Substitutions in a minibinder against a cytochrome c-type biogenesis protein H TPR domain

The target was the cytochrome c-type biogenesis protein H TPR domain-containing protein from Gammaproteobacteria.

Target sequence: MGHEPQNTVRRPEPPQAVPEEMLMSASELNQKRIKEIQDKLREDTQNGELWYALGNAYMYSSEFENAGTAFLYALRLAPEPQSNIYSAMATASYYQEKQHFTPQSQAWLEQALALDKNNISALMLLASDYFLSARYQRAIDTWQQVLDTERTDLDRVEIINAINRAKAFI

Starting binder sequence: MTIEEFEKKAEELLEELKAEAPNYTKEEFREVAWDKADELLDQVNESDYSKKEGNSMFIKIIAAVIMAIDAYDEQ

This is the structural model for those sequences.
């Protein structure tokens, strides 16, 4: 049987205004974030972390060419080569090219993996491309490499399902 | 202005920056390039464009600055 919550009686508080962000769709929230980052960048143009964040926000809205440009500038501002920026550039180019690697984006992907052989974003992109190009055993091996990491932030069920789907083709 | 007019202005900005590059050190040039890019962005009334159009306009200016800085390094 359900119970009504016990309520210790006090004078009702006046209604509080609902923050505008709680009324917005995910797409609207992302466009607001893009604008906020752009405004910050106009005041702090050499902030590579903001350029990287802008690139990710563009990726969320599927603005792949814009994302790639933002990631390129983040790379130029980074004090050291960073695997995550290379994998982000490769991913943006891959989707801009309708899920194909170019010689340039392949080089970026290879650079990301050279810097970090367990770059999850790079491995997931590579495995997806192997699957789409019917290279099922390579897709399986690459997804297994992801599962073999000790990362706690993986959607392991999704990856296992992808492996099982690919096994049906071999 | 139209998207095509803005794109032409971004191309003109790039050529202007390339022509002025010898007048500056690299650090001075980077600052000048961003200042001029900011001036062009101020000419854009964002209510005249969709959000995606505005995003592309922002990025086209960034691309022009990047290309100008690259051209400075190649002199």

All structures were computer models, and their effects on binding were predicted rather than measured.

The first step combined E46K and K52Q, which were predicted to compromise affinity. Binder E46, in a loop, had formed a salt bridge with target K35, and the lysine found no lasting partner. Q52, in helix 3, still lay against target E63 but no longer offered it an opposite charge. Either change could have been responsible, and the starting design remained the current lead.

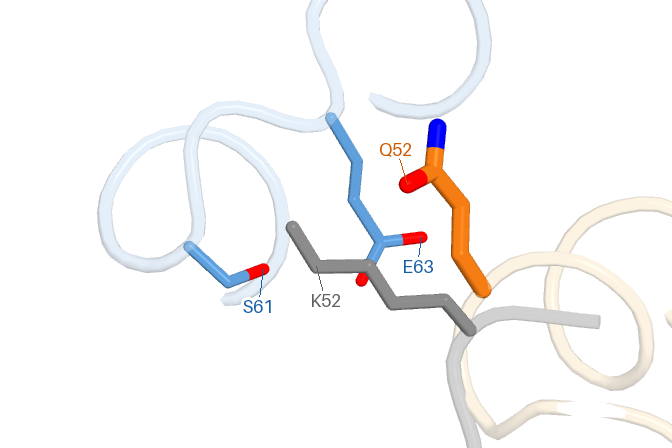
K52Q near target S61 and E63, with the old side chain in gray, the new one in orange and target residues in blue. These views use one predicted model apiece and draw its polar contacts as dashes; some don't hold up in repeat predictions, and the text doesn't count them.

With D38N and I66F, the binder was expected to bind more tightly. In helix 2, N38 traded the aspartate's salt bridge with target R42 for hydrogen bonding to both the arginine's side chain and its backbone. In helix 3, F66 met target Y73 and R76 as the isoleucine had, but with a flat ring suited to aromatic and guanidinium groups. Binder I62 and A63 also picked up contacts with Y73. The credit could not be divided, and both substitutions entered the current lead.

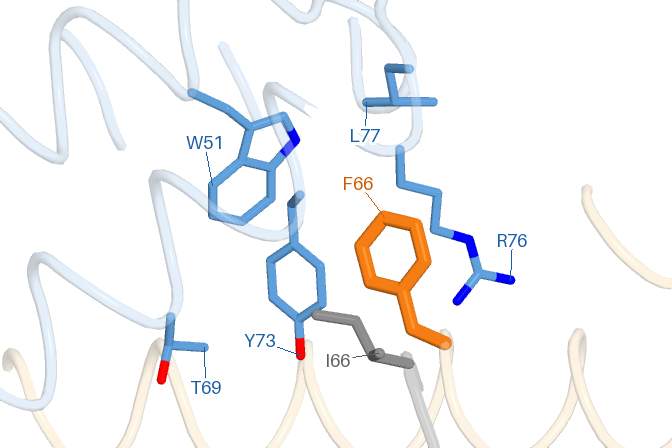
I66F among target W51, T69, Y73, R76 and L77.

For L41R, predicted binding suffered badly. The leucine, in helix 2, had rested against target R42, and the variant could not be placed reliably on the target. Repulsion between neighbouring arginines was a plausible cause, though there were no dependable contacts to confirm it. The substitution was dropped.

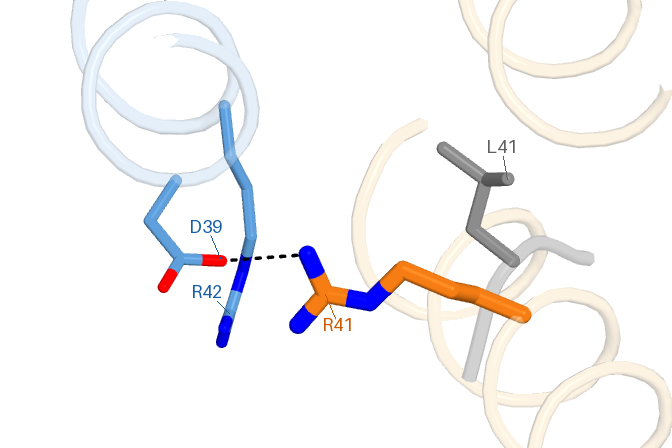
L41R with target D39 and R42.

Following K51H and I59F, both in helix 3, modelled binding was reduced. H51 kept the lysine's contact with target Q31. F59 retained the isoleucine's partners, target Y58, N66 and T69, and also reached W51, L54, A70 and Y73. Meanwhile binder K52 and N55 lost their packing against target E63, and binder S56 its hydrogen bond to target N66. The bulkier ring may have gained contacts at its neighbours' expense, although it was not tested alone. Neither change was kept.

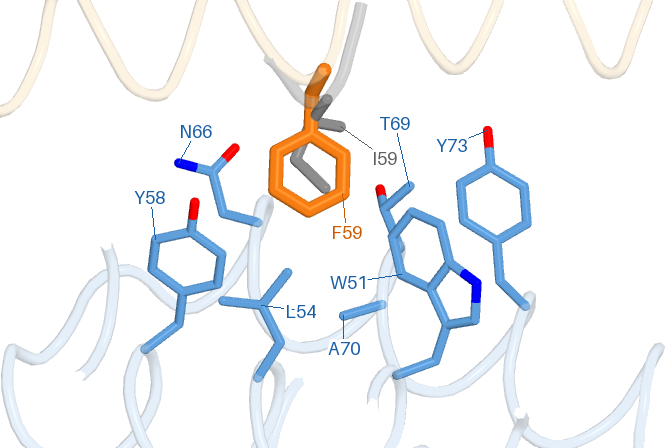
I59F among target W51, L54, Y58, N66, T69, A70 and Y73.

The F66L variant, modelled with the target, appeared to be a much weaker binder. Leucine still touched target Y73 but lost R76. This suggested that a greasy side chain was not enough here, and that the ring's reach across both residues mattered. F66 stayed.

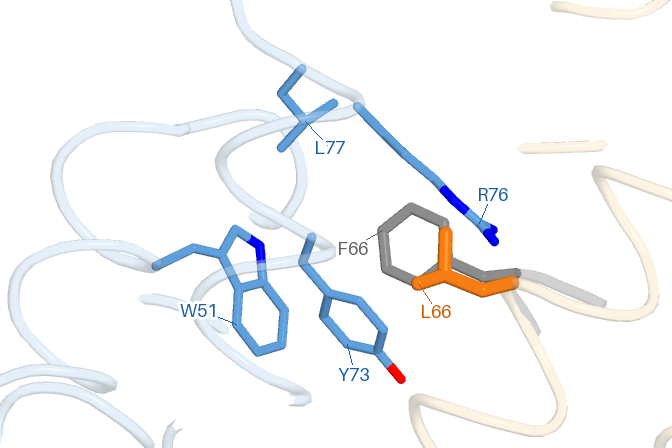
F66L with target W51, Y73, R76 and L77.

The D42Y substitution was predicted to compromise affinity severely and was discarded. The aspartate, in helix 2, had made a salt bridge with target R42, whereas the tyrosine made no persistent contact. Binder N38 also lost much of its hold on R42, and new contacts from binder W34, N55 and I59 did not compensate. The acid probably helped to position the arginine for its other partners.

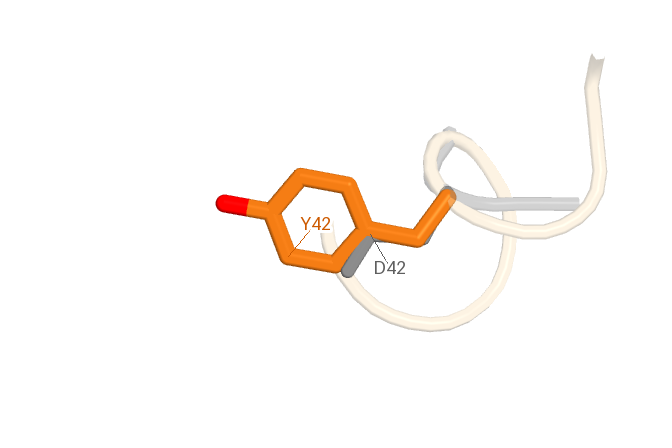
D42Y, with the old binder laid onto the new pose and no target residue close enough to be drawn.

With F66Q, the binder was expected to bind less tightly. Glutamine reached both target Y73 and R76, which may explain why it cost less than leucine. It presumably made a poorer surface against them than an aromatic ring, and the current lead was unchanged.

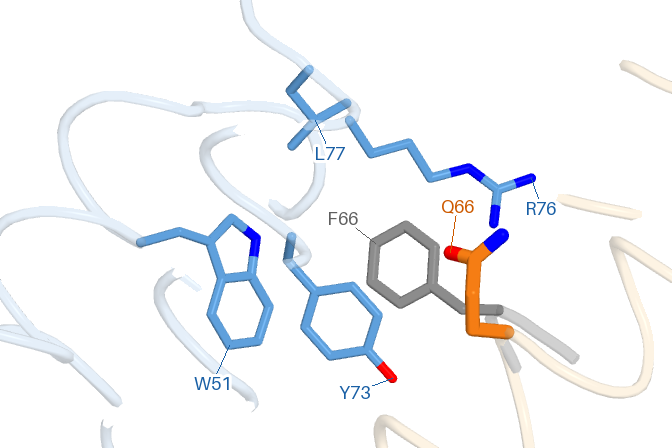
F66Q with target W51, Y73, R76 and L77.

When K52G was paired with F66Y, predicted binding suffered. Glycine removed the side chain that had lain against target E63, leaving only glancing contact with E63 and N66, and it also tends to loosen a helix. Y66 preserved the ring's contacts with target Y73 and R76. The glycine was the more obvious suspect, but a penalty from the added hydroxyl could not be excluded. Both were set aside.

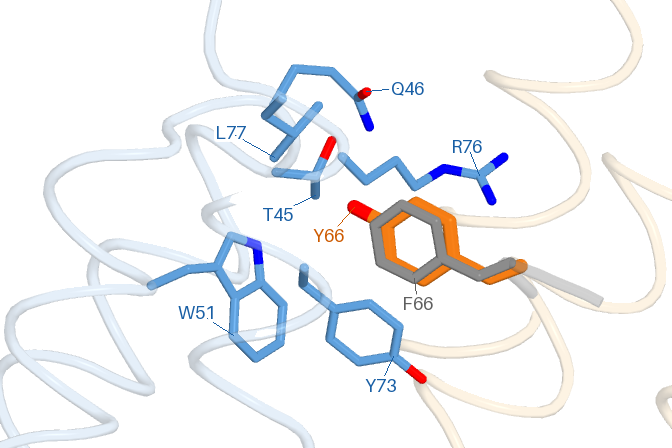
F66Y with target T45, Q46, W51, Y73, R76 and L77.

Following N55S, modelled binding was greatly reduced. The asparagine, in helix 3, had hydrogen bonded to target Q38 and E63 while lying against Y58 and E63. Serine kept the bond to E63 and the contact with Y58 but lost Q38. It was apparently too short to span the site as the amide had, and N55 was retained.

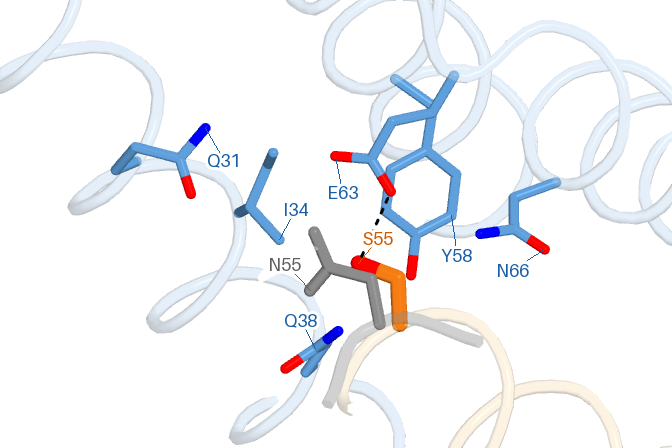
N55S among target Q31, I34, Q38, Y58, E63 and N66.

The variant carrying L41V and D42E looked like a weaker binder in the model. Both new side chains still touched target R42, and E42 kept the salt bridge. Further along, binder E46 lost its salt bridge to target K35, which instead hydrogen bonded to binder N45. The contacts did not clearly explain the decline, and neither conservative change was adopted.

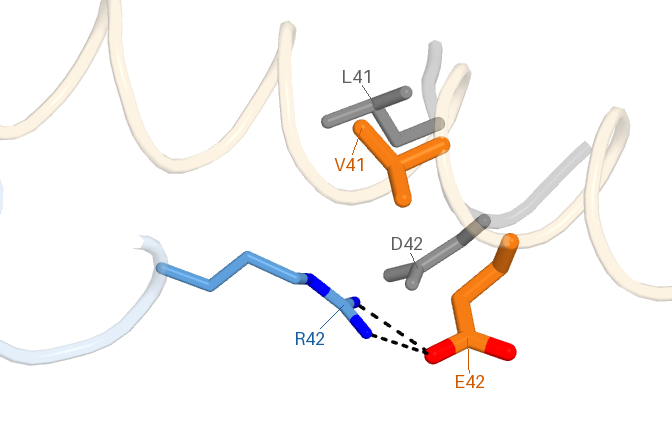
D42E and L41V beside target R42.

Together, L41Q and I69Q were predicted to leave affinity about the same. Q41 lay against target R42 as the leucine had, and position 69 in helix 3 only grazed target R76 with either side chain. Binder F58 exchanged target R42 for target L41, and the salt bridge from binder E46 to target K35 was lost. Position 41 thus seemed to tolerate a neutral polar residue, but the current lead stood.

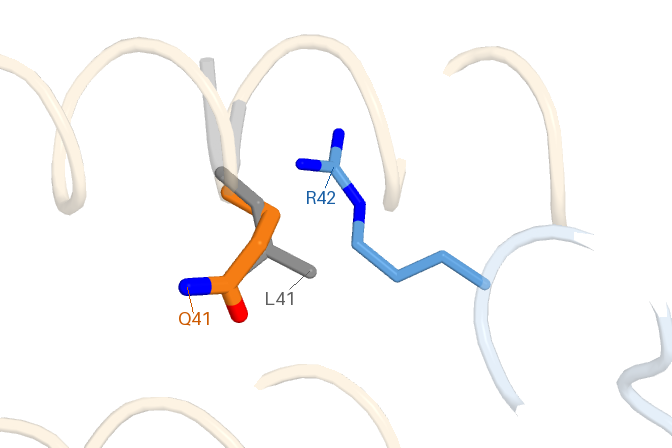
L41Q beside target R42.

With W34Q and N55Y, the binder was expected to bind far less tightly. Q34, in helix 2, kept the tryptophan's hydrogen bond and contact with target T45. Y55 lay against target I34, Y58 and E63 but gave up the hydrogen bonds to Q38 and E63. Binder E46, K51 and S56 also lost their contacts. The disruption pointed toward the tyrosine without isolating it, and the pair was rejected.

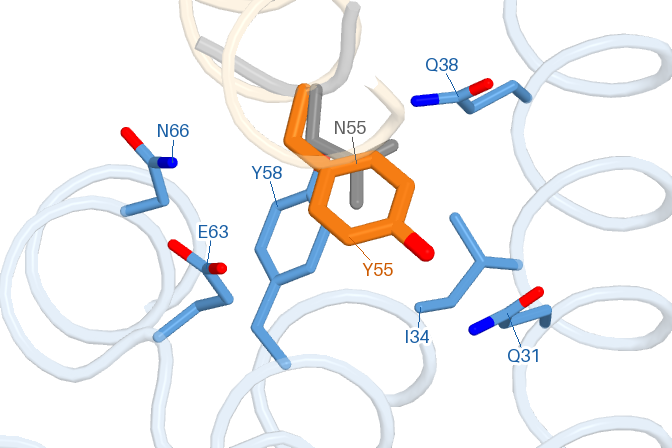
N55Y among target Q31, I34, Q38, Y58, E63 and N66.

In the case of F58Y, predicted binding suffered heavily. The phenylalanine, in helix 3, had nestled among target Q38, R42, W51 and L54. Tyrosine hydrogen bonded to the Q38 backbone but lost the other partners, and binder A63 lost its backbone hydrogen bond to target Y73. This largely nonpolar pocket seemed unable to take a hydroxyl without displacing the ring, so F58 stayed.

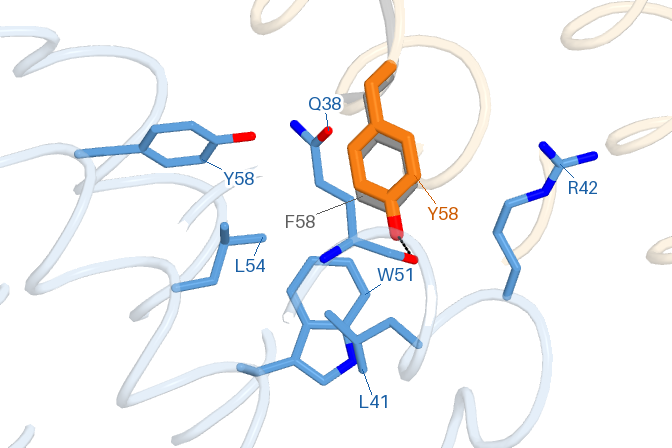
F58Y among target Q38, L41, R42, W51, L54 and Y58.

Following F58D and I62M, modelled binding was sharply reduced. D58 still touched target Q38 but abandoned W51 and L54, forming a salt bridge with K35. M62, also in helix 3, moved from the isoleucine's partners, target W51 and Y73, to Q38, L41 and W51. The whole binder shifted, breaking binder W34's packing on target T45 and some of binder N38's bonds to target R42. Removing the ring from its pocket was the likelier cause, and neither change was carried forward.

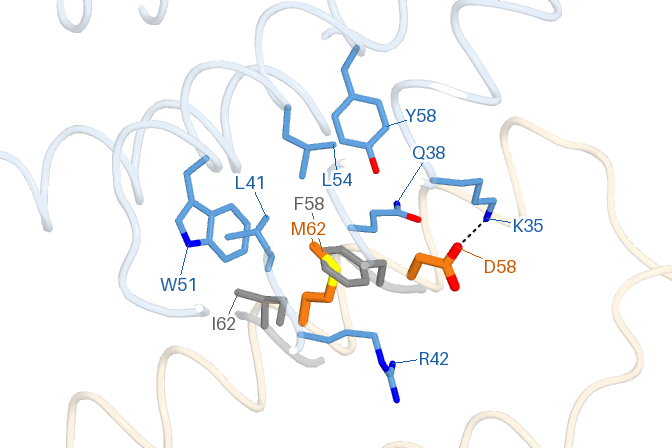
F58D and I62M with target K35, Q38, L41, R42, W51, L54 and Y58.

The variant with N55R and I59E appeared, by prediction, to be a far weaker binder. No trustworthy placement on the target emerged, so there were no new contacts to read. A long cation had replaced the compact amide between target Q38 and E63, and an acid had replaced the isoleucine against target Y58, N66 and T69. Either could have spoiled the fit, and both were dropped.

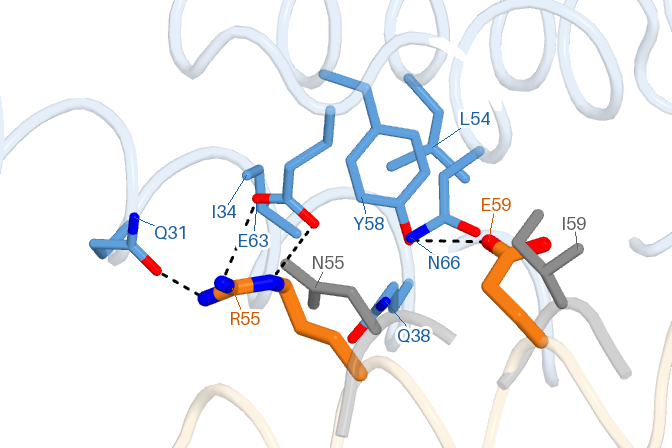
N55R and I59E with target Q31, I34, Q38, L54, Y58, E63 and N66.

The W34F and N55E substitutions were predicted to compromise affinity severely. F34 touched target T45 and Q46 but lacked the tryptophan's hydrogen bond. E55 lost the asparagine's hydrogen bonds and brought a negative charge close to target E63, while binder S56 let go of target N66. Charge repulsion offered a likely explanation, and the current lead was retained.

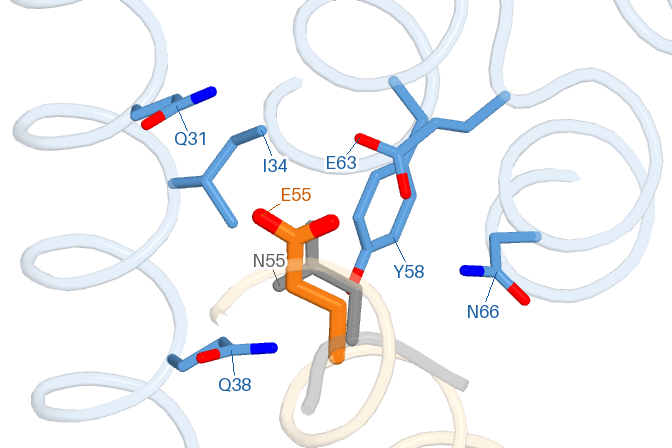
N55E among target Q31, I34, Q38, Y58, E63 and N66.

With K51D, the binder was expected to bind more tightly. The aspartate touched target Q31 just as the lysine had, and the new contacts came from its neighbours: binder N55 hydrogen bonded to Q31, and binder K52 to the backbone of target S61. A short acid near the start of helix 3 may have steadied the helix or left more room for them. K51D joined the current lead.

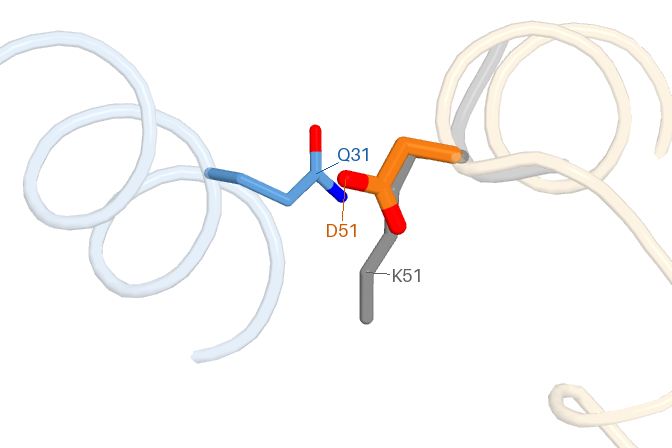
K51D beside target Q31.

For W34F combined with I62M, predicted binding improved. F34 stayed against target T45 without the hydrogen bond, and M62 kept target W51 while releasing Y73. Binder F58 gained contact with target L41 and binder E46 packed against target K35, although the bond from binder K52 to target S61 disappeared. Better seating of the nonpolar cluster may have helped, but neither substitution could be credited alone. Their success here suggested that N55E and F58D had driven the earlier losses. Both entered the current lead.

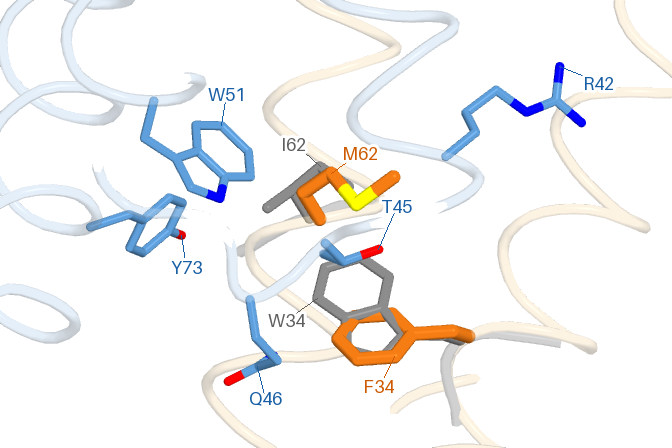
I62M and W34F with target R42, T45, Q46, W51 and Y73.

That design, carrying W34F, D38N, K51D, I62M and I66F, was the best overall. It had a confidently modelled interface and was predicted to bind far better than the starting design.

Final binder sequence: MTIEEFEKKAEELLEELKAEAPNYTKEEFREVAFDKANELLDQVNESDYSDKEGNSMFIKIMAAVFMAIDAYDEQ

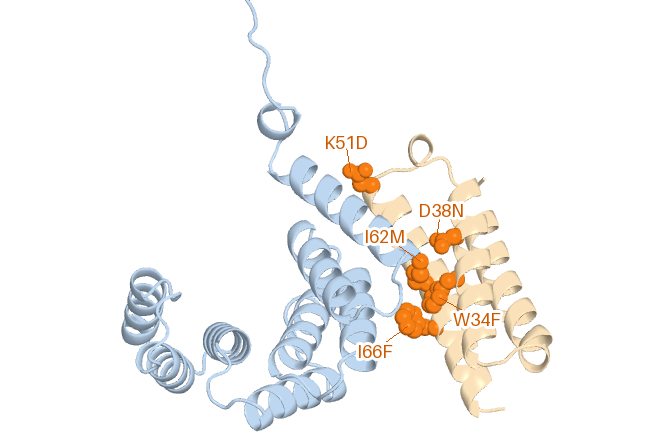
The final complex, with the target in pale blue, the binder in pale orange and the side chains that differ from the start as orange spheres.

Against this target, the predictions favored a nonpolar face on binder helix 3: F58 in the pocket formed by target Q38, L41, W51 and L54, I59 against target Y58, M62 against target W51, and F66 across target Y73 and R76. They also favored a compact amide at binder position 55, linking target Q31, Q38 and E63, with an aspartate at 51. On helix 2, the preferred arrangement surrounded target R42 with N38, a neutral residue at 41 and D42, and set an aromatic residue at 34 against target T45. Binder E46, K52, S56 and D70 completed the contacts with target K35, E63, N66 and R76, respectively. The predictions disfavored a hydroxyl or charge at binder position 58, leucine or glutamine at 66, arginine at 41, loss of the acid at 42, and every replacement tried for N55.